Researcher: The target is a DUF2470 domain-containing protein from Streptomycetaceae.

Target sequence: MTTEQEARDTIRRVLGDTHPDVKEFPAGNLSVTVHVGRHAATIDGHPETGWGWTVDPGEDDGFSGHELTAPTLEAALQAIRDTVAP

Starting binder: SKFEEILEILEEIIRILRARGKERAANLVERMTKIFLAETDDEEDLREFAEFMARRFAPNILR

Predicted complex (target, then binder):
Amino acid sequence: MTTEQEARDTIRRVLGDTHPDVKEFPAGNLSVTVHVGRHAATIDGHPETGWGWTVDPGEDDGFSGHELTAPTLEAALQAIRDTVAP
Amino acid sequence: SKFEEILEILEEIIRILRARGKERAANLVERMTKIFLAETDDEEDLREFAEFMARRFAPNILR
């Protein structure tokens, strides 16, 4: 199962050429860091857990949280795109 | 043990997130950890995961 490559393909399709940092952990846990324009965005999750995402994380005292969620990686990326759009 | 010490890092991340009212993030880290542990108990893999989660959600605990 190649969740990292699928993630990179999905990121390119939704966000374009962003040179994402994709880290796949055992059991298919996945973490993404990507820059869209001047914004940073992060996504963490698994197909069974859903996906947390944040735009411009880590701005306060070094703690950030994914209080925004999406059911799929593509939905998380689309939400990020919509959030950073003018 | 080293394995138990690493699990304590993940538990601390979850606890900090919940204390800060970030319940969905805490639940996400908890669920990802459970999925991880169901597939492997490799200490080095768990350490890499825990350190990444700490840097992402609670970097101050690494200081």
């Amino acid at each position: 199962m190649t969740t990292e490559q699928e993630a990179r393909d999905t990121i390119r399709r939704v966000l374009g050429d962003t040179h994402p940092d994709v880290k796949e952990f055992p059991a298919g846990n996945l973490s993404v860091t990507v820059h869209v324009g001047r914004h940073a965005a992060t996504i963490d999750g698994h197909p069974e857990t859903g996906w947390g995402w944040t735009v411009d994380p880590g701005e306060d005292d070094g703690f950030s949280g994914h209080e925004l969620t999406a059911p799929t990686l593509e939905a998380a990326l689309q939400a990020i795109r919509d959030t950073v759009a003018p | 043990s080293k394995f138990e010490e690493i699990l304590e890092i993940l538990e601390e991340i979850i606890r900090i997130l919940r204390a800060r009212g970030k319940e969905r993030a805490a639940n996400l880290v908890e669920r990802m950890t459970k999925i991880f542990l169901a597939e492997t108990d490799d200490e080095e893999d768990l350490r890499e995961f825990a350190e990444f989660m700490a840097r992402r959600f609670a970097p101050n605990i690494l200081r």

Modeller: All structures and outcomes here are computed predictions, with no binding measurements behind them.

Researcher: What does the binder edit R24→A do?

Modeller: It ranks better and becomes the current lead. In helix 2, arginine lies against target E67 and hydrogen bonds with it. Alanine keeps only the packing, while binder K22 now also meets E67. The long side chain appears dispensable, though the contacts leave the gain unexplained.

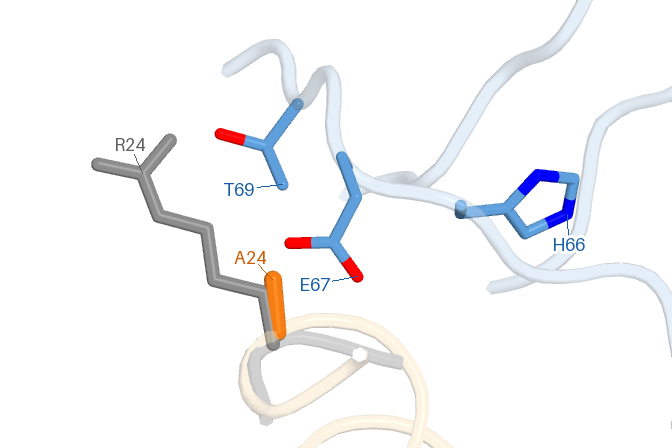
R24→A beside target H66, E67 and T69, with the old side chain gray, the new one orange and target residues blue. Dashes in these pictures mark polar contacts in a single prediction; the text follows the consensus of the predictions, so the two can differ.

Researcher: What about F36→T with M53→K?

Modeller: That pair is predicted to destabilize the complex greatly. In the current lead, F36 of helix 2 rests on target P26, and M53 of helix 3 grazes target S31 and D44. The variant cannot be placed reliably on the target, so there are no new contacts to tell the two edits apart.

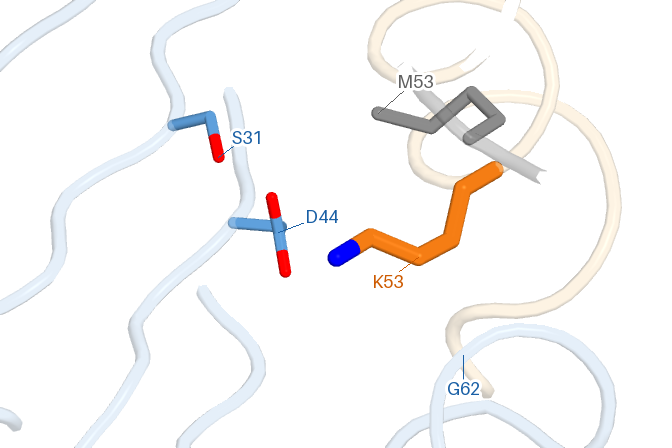
M53→K with target S31, D44 and G62.

Researcher: And E23→T with F36→L, both in helix 2?

Modeller: This variant ranks better, and both edits carry forward. Position 23 still only brushes target E67, and leucine takes over the packing against target P26. Binder F49 gains contact with target N29, while binder T40 leaves P26. An aliphatic side chain seems sufficient for the nonpolar proline ring, but neither edit can be credited alone.

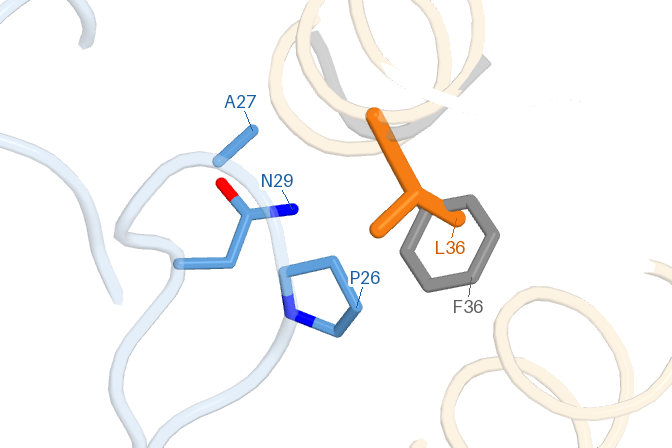
F36→L beside target P26, A27 and N29.

Researcher: How do R20→V, I35→T, L36→F and E48→I fare?

Modeller: They rank far worse. In helix 1, valine gives up arginine's salt bridge to target D61 and its packing with target F63. In helix 3, isoleucine forfeits the salt bridge to target K23. Binder positions 35 and 36 still meet target H46 and P26, but binder M32 loses its backbone hydrogen bond to target N29. The missing charge pairs are a plausible cause, though not an isolated one.

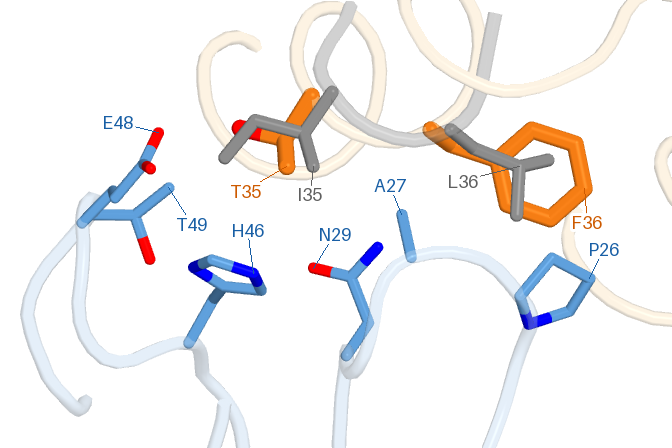
I35→T and L36→F near target P26, N29 and H46.

Researcher: What happens with I13→T, K22→R, R31→G and E39→G?

Modeller: Together they are predicted to stabilize the complex, and they join the current lead. In the loop before helix 2, lysine's contact with target G65 gives way to an arginine that forms a salt bridge with target D61 and hydrogen bonds to target H66. That may offset losses in helix 2, where G31 drops the hydrogen bonds to the backbone of target E48 and T49, and G39 hardly reaches target A27. Position 13 stays off the interface.

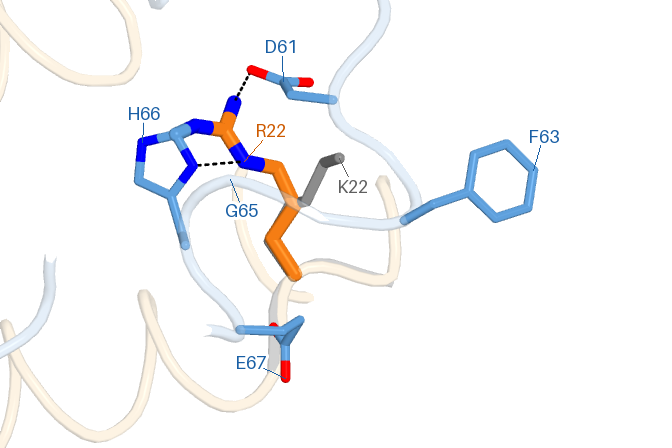
K22→R among target D61, G65 and H66.

Researcher: What about A25→E, I35→K, L36→V and F52→S?

Modeller: The variant ranks worse. E25 loses alanine's contact with target H66. K35 stays against H46 and adds a salt bridge to target E48, and V36 still meets target P26. In helix 3, F52 spans target K23, F25 and S31, whereas serine reaches only F25. The lost packing may outweigh the new charge pair.

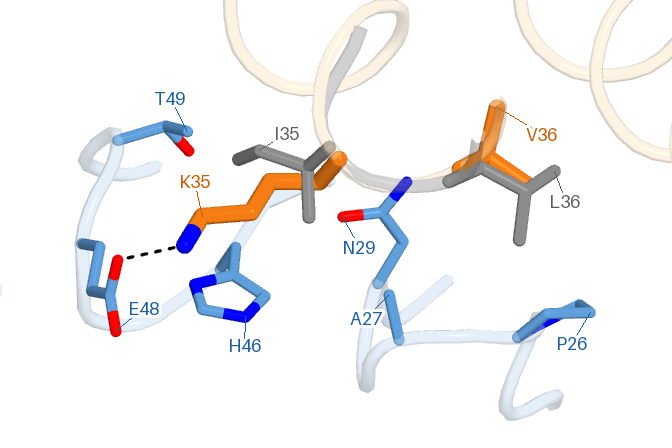
I35→K and L36→V near target P26, H46 and E48.

Researcher: And I35→K paired with F49→I?

Modeller: A large destabilization of the complex is predicted. K35 again pairs with target E48. In helix 3, F49 lies against target F25 and N29, while isoleucine meets F25 and P26, and binder D45 loses its contact with P26. A branched side chain may fit this patch less well than a flat ring, although the lysine could share the blame.

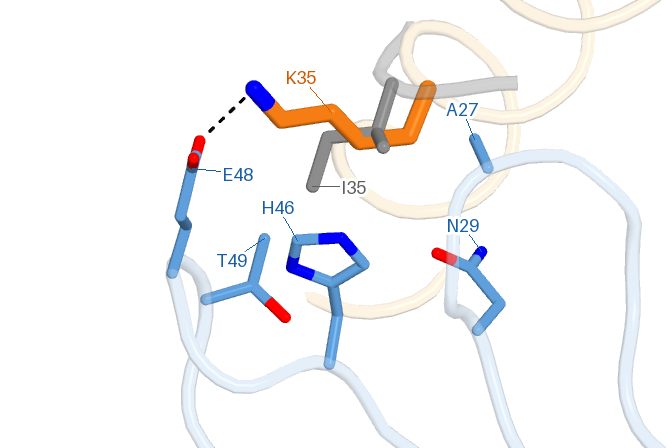
I35→K with target A27, H46 and E48.

Researcher: What comes of E5→R, E12→R, D42→S and I61→V?

Modeller: This set ranks better and is carried forward. None of these positions, in helix 1 and the loops, holds a lasting target contact before or after. The binder becomes more positive, which might suit an acidic target, but no direct contact accounts for the gain.

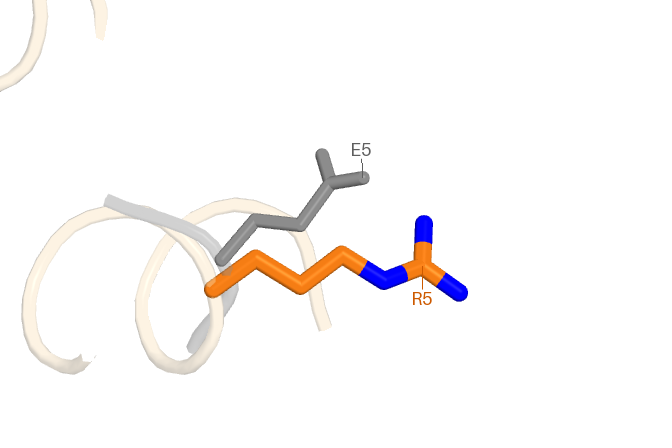
E5→R, with no target residue near enough to draw.

Researcher: How does R22→K with F49→D compare?

Modeller: It ranks far worse. R22, which by now only skims the target, becomes a lysine lying against target E67. D49 keeps target F25 but loses N29. The binder shifts, and its T23 and A24 lose their backbone hydrogen bonds to E67. Since lysine occupies position 22 in earlier leads, suspicion falls on trading an aromatic ring for a charge beside F25.

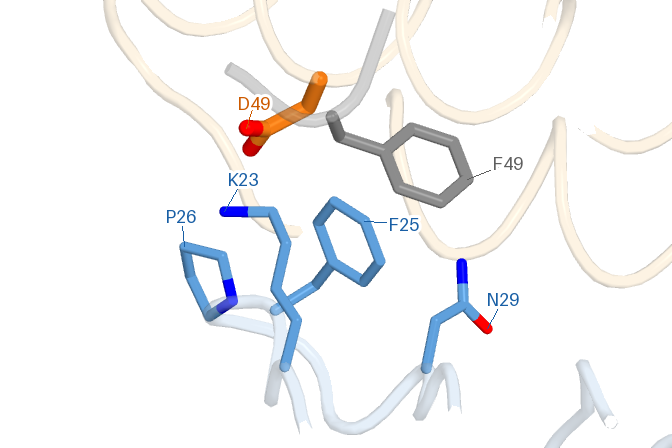
F49→D beside target K23, F25, P26 and N29.

Researcher: What about R20→M with F57→K?

Modeller: These edits are predicted to destabilize the complex severely. Position 20 is marginal to the interface with either residue. F57 in helix 3 rests against target D44, whereas lysine only grazes target E59 and G62. Binder L28 also loses D44, and binder F52 loses target K23, so the ring at 57 may support the surrounding packing.

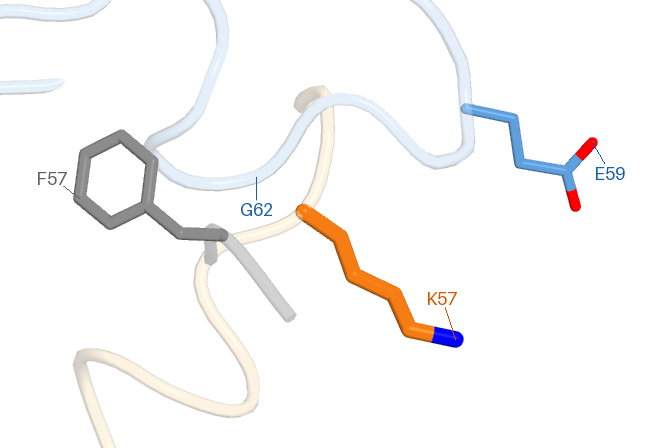
F57→K near target E59 and G62, with the old binder laid onto the new pose.

Researcher: And R22→L, T23→E, A24→R and M32→R?

Modeller: That combination ranks far worse. L22 and R24 engage target E67, while E23 loses threonine's backbone hydrogen bond to it. In helix 2, R32 keeps methionine's contacts with target N29, D44 and G45, adding hydrogen bonds to target N29, L30 and S31 and a salt bridge to D44. However, binder L28 loses D44, binder F49 loses N29, and binder R56 loses its hydrogen bond to the backbone of target I43. Burying a bulky charge may cost more than its new bonds repay.

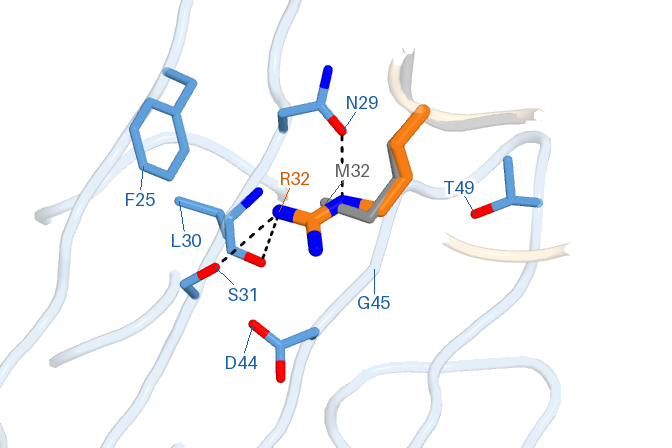
M32→R among target N29, L30, S31 and D44.

Researcher: What does N60→E do alone?

Modeller: The ranking is essentially unchanged, and the current lead stays. Neither side chain at this loop position keeps hold of the target, which probably explains the tolerance.

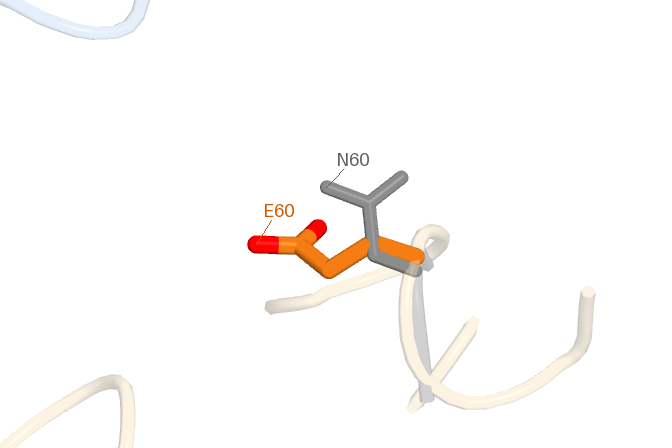
N60→E, with no target residue close enough to show.

Researcher: And F52→G alone?

Modeller: It is predicted to destabilize the complex. The phenylalanine covers target K23, F25 and S31, and glycine retains none of those contacts. This single edit isolates the value of F52 and suggests that the earlier serine there contributes to that variant's decline. Glycine may also loosen helix 3.

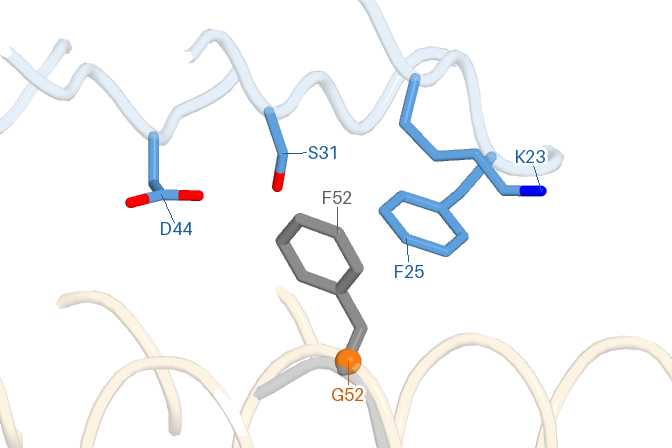
F52→G facing target K23, F25, S31 and D44.

Researcher: How do L36→A and F57→R fare?

Modeller: They rank far worse. Alanine scarcely reaches target P26, where leucine packs, and arginine leaves target D44 for a glancing contact with target G62. Binder D45 and E48 also lose their packing with target P26 and K23, respectively. Both positive replacements for F57 thus fail to pair with D44, suggesting a preference for the ring, though each comes with another edit.

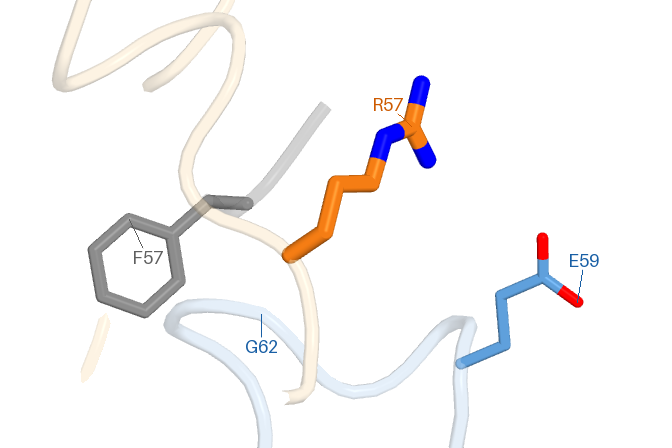
F57→R near target E59 and G62, with the old binder superimposed on the new pose.

Researcher: What about R22→L, T23→E, A24→K and E44→D?

Modeller: This variant ranks about level with the current lead and is not kept. L22 settles against target F63, G65 and E67, perhaps offsetting the backbone hydrogen bond lost at position 23. K24 preserves alanine's contacts with E67, and binder position 44 in helix 3 stays out of the interface. The similar variant containing M32→R ranks far worse, which points toward R32 as its problem, although the two also differ at positions 24 and 44.

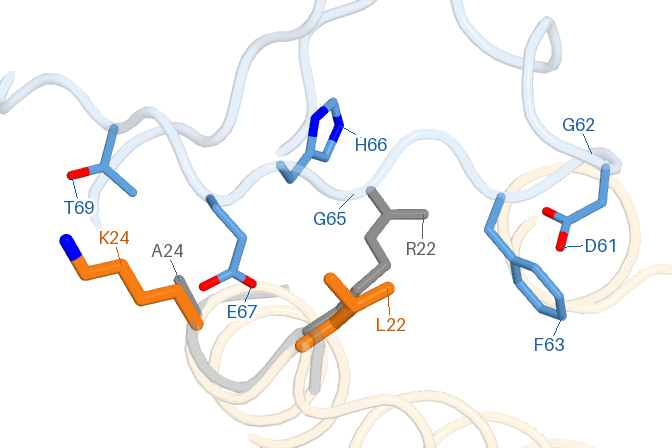
R22→L and A24→K beside target F63, G65 and E67.

Researcher: What does R63→Q do?

Modeller: Predicted stability is about the same, so the current lead stands. The binder's terminal residue has no stable target contact in either form. Elsewhere, binder R22 gains target F63 and binder F52 loses target K23, with no evident net effect.

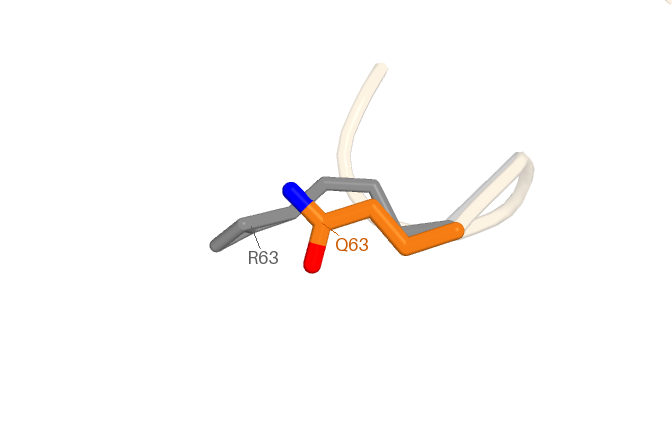
R63→Q, with no target residue within drawing range.

Researcher: And G31→S?

Modeller: It ranks about the same and is not adopted. Serine in helix 2 rests against target T49, which glycine only brushes, but that small contact appears to add little.

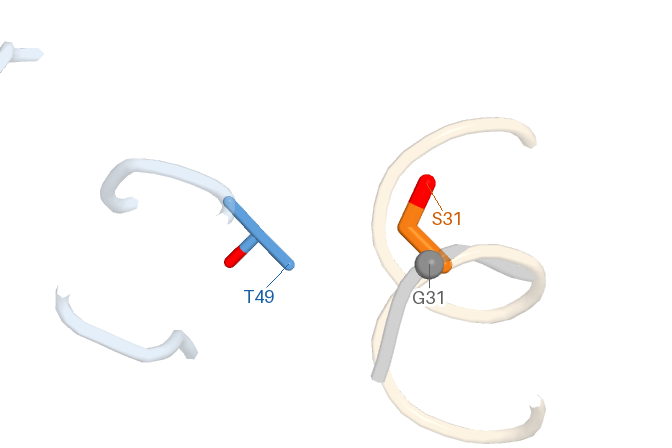
G31→S next to target T49.

Researcher: Which design is best overall?

Modeller: It is the current lead, carrying E5→R, E12→R, I13→T, K22→R, E23→T, R24→A, R31→G, F36→L, E39→G, D42→S and I61→V. It ranks far better than the start, and its interface is predicted with confidence.

Final binder: SKFERILEILERTIRILRARGRTAAANLVEGMTKILLAGTDSEEDLREFAEFMARRFAPNVLR

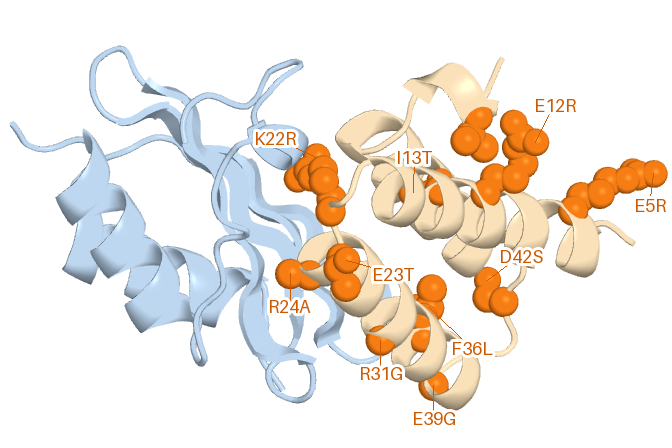
The final complex, with the target pale blue, the binder pale orange and side chains that differ from the start as orange spheres.

Researcher: What does this target want from a binder?

Modeller: The predictions favor an aromatic face on helix 3, with F49 against target F25 and N29, F52 across target K23, F25 and S31, and F57 on target D44. Only F52 is tested alone, but every variant replacing either of the others ranks far worse. Charge pairs flank these rings, joining binder E48 to target K23 and binder R56, which is never varied, to target D44.

On helix 2, they favor nonpolar side chains: L28 on target D44, M32 across target N29, D44 and G45, I35 on target A27 and H46, and L36 on target P26. At the start of that helix, T23 and A24 hydrogen bond to target E67 through their backbone, so small residues suffice. Binder positions 22 to 24, 31, 60 and 63 tolerate some variation.

The predictions argue against replacing the aromatic rings with small or charged residues and, less directly, against arginine at 32 or polar residues at 35. They favor preserving the packing around target F25, N29 and D44 over adding salt bridges at its expense.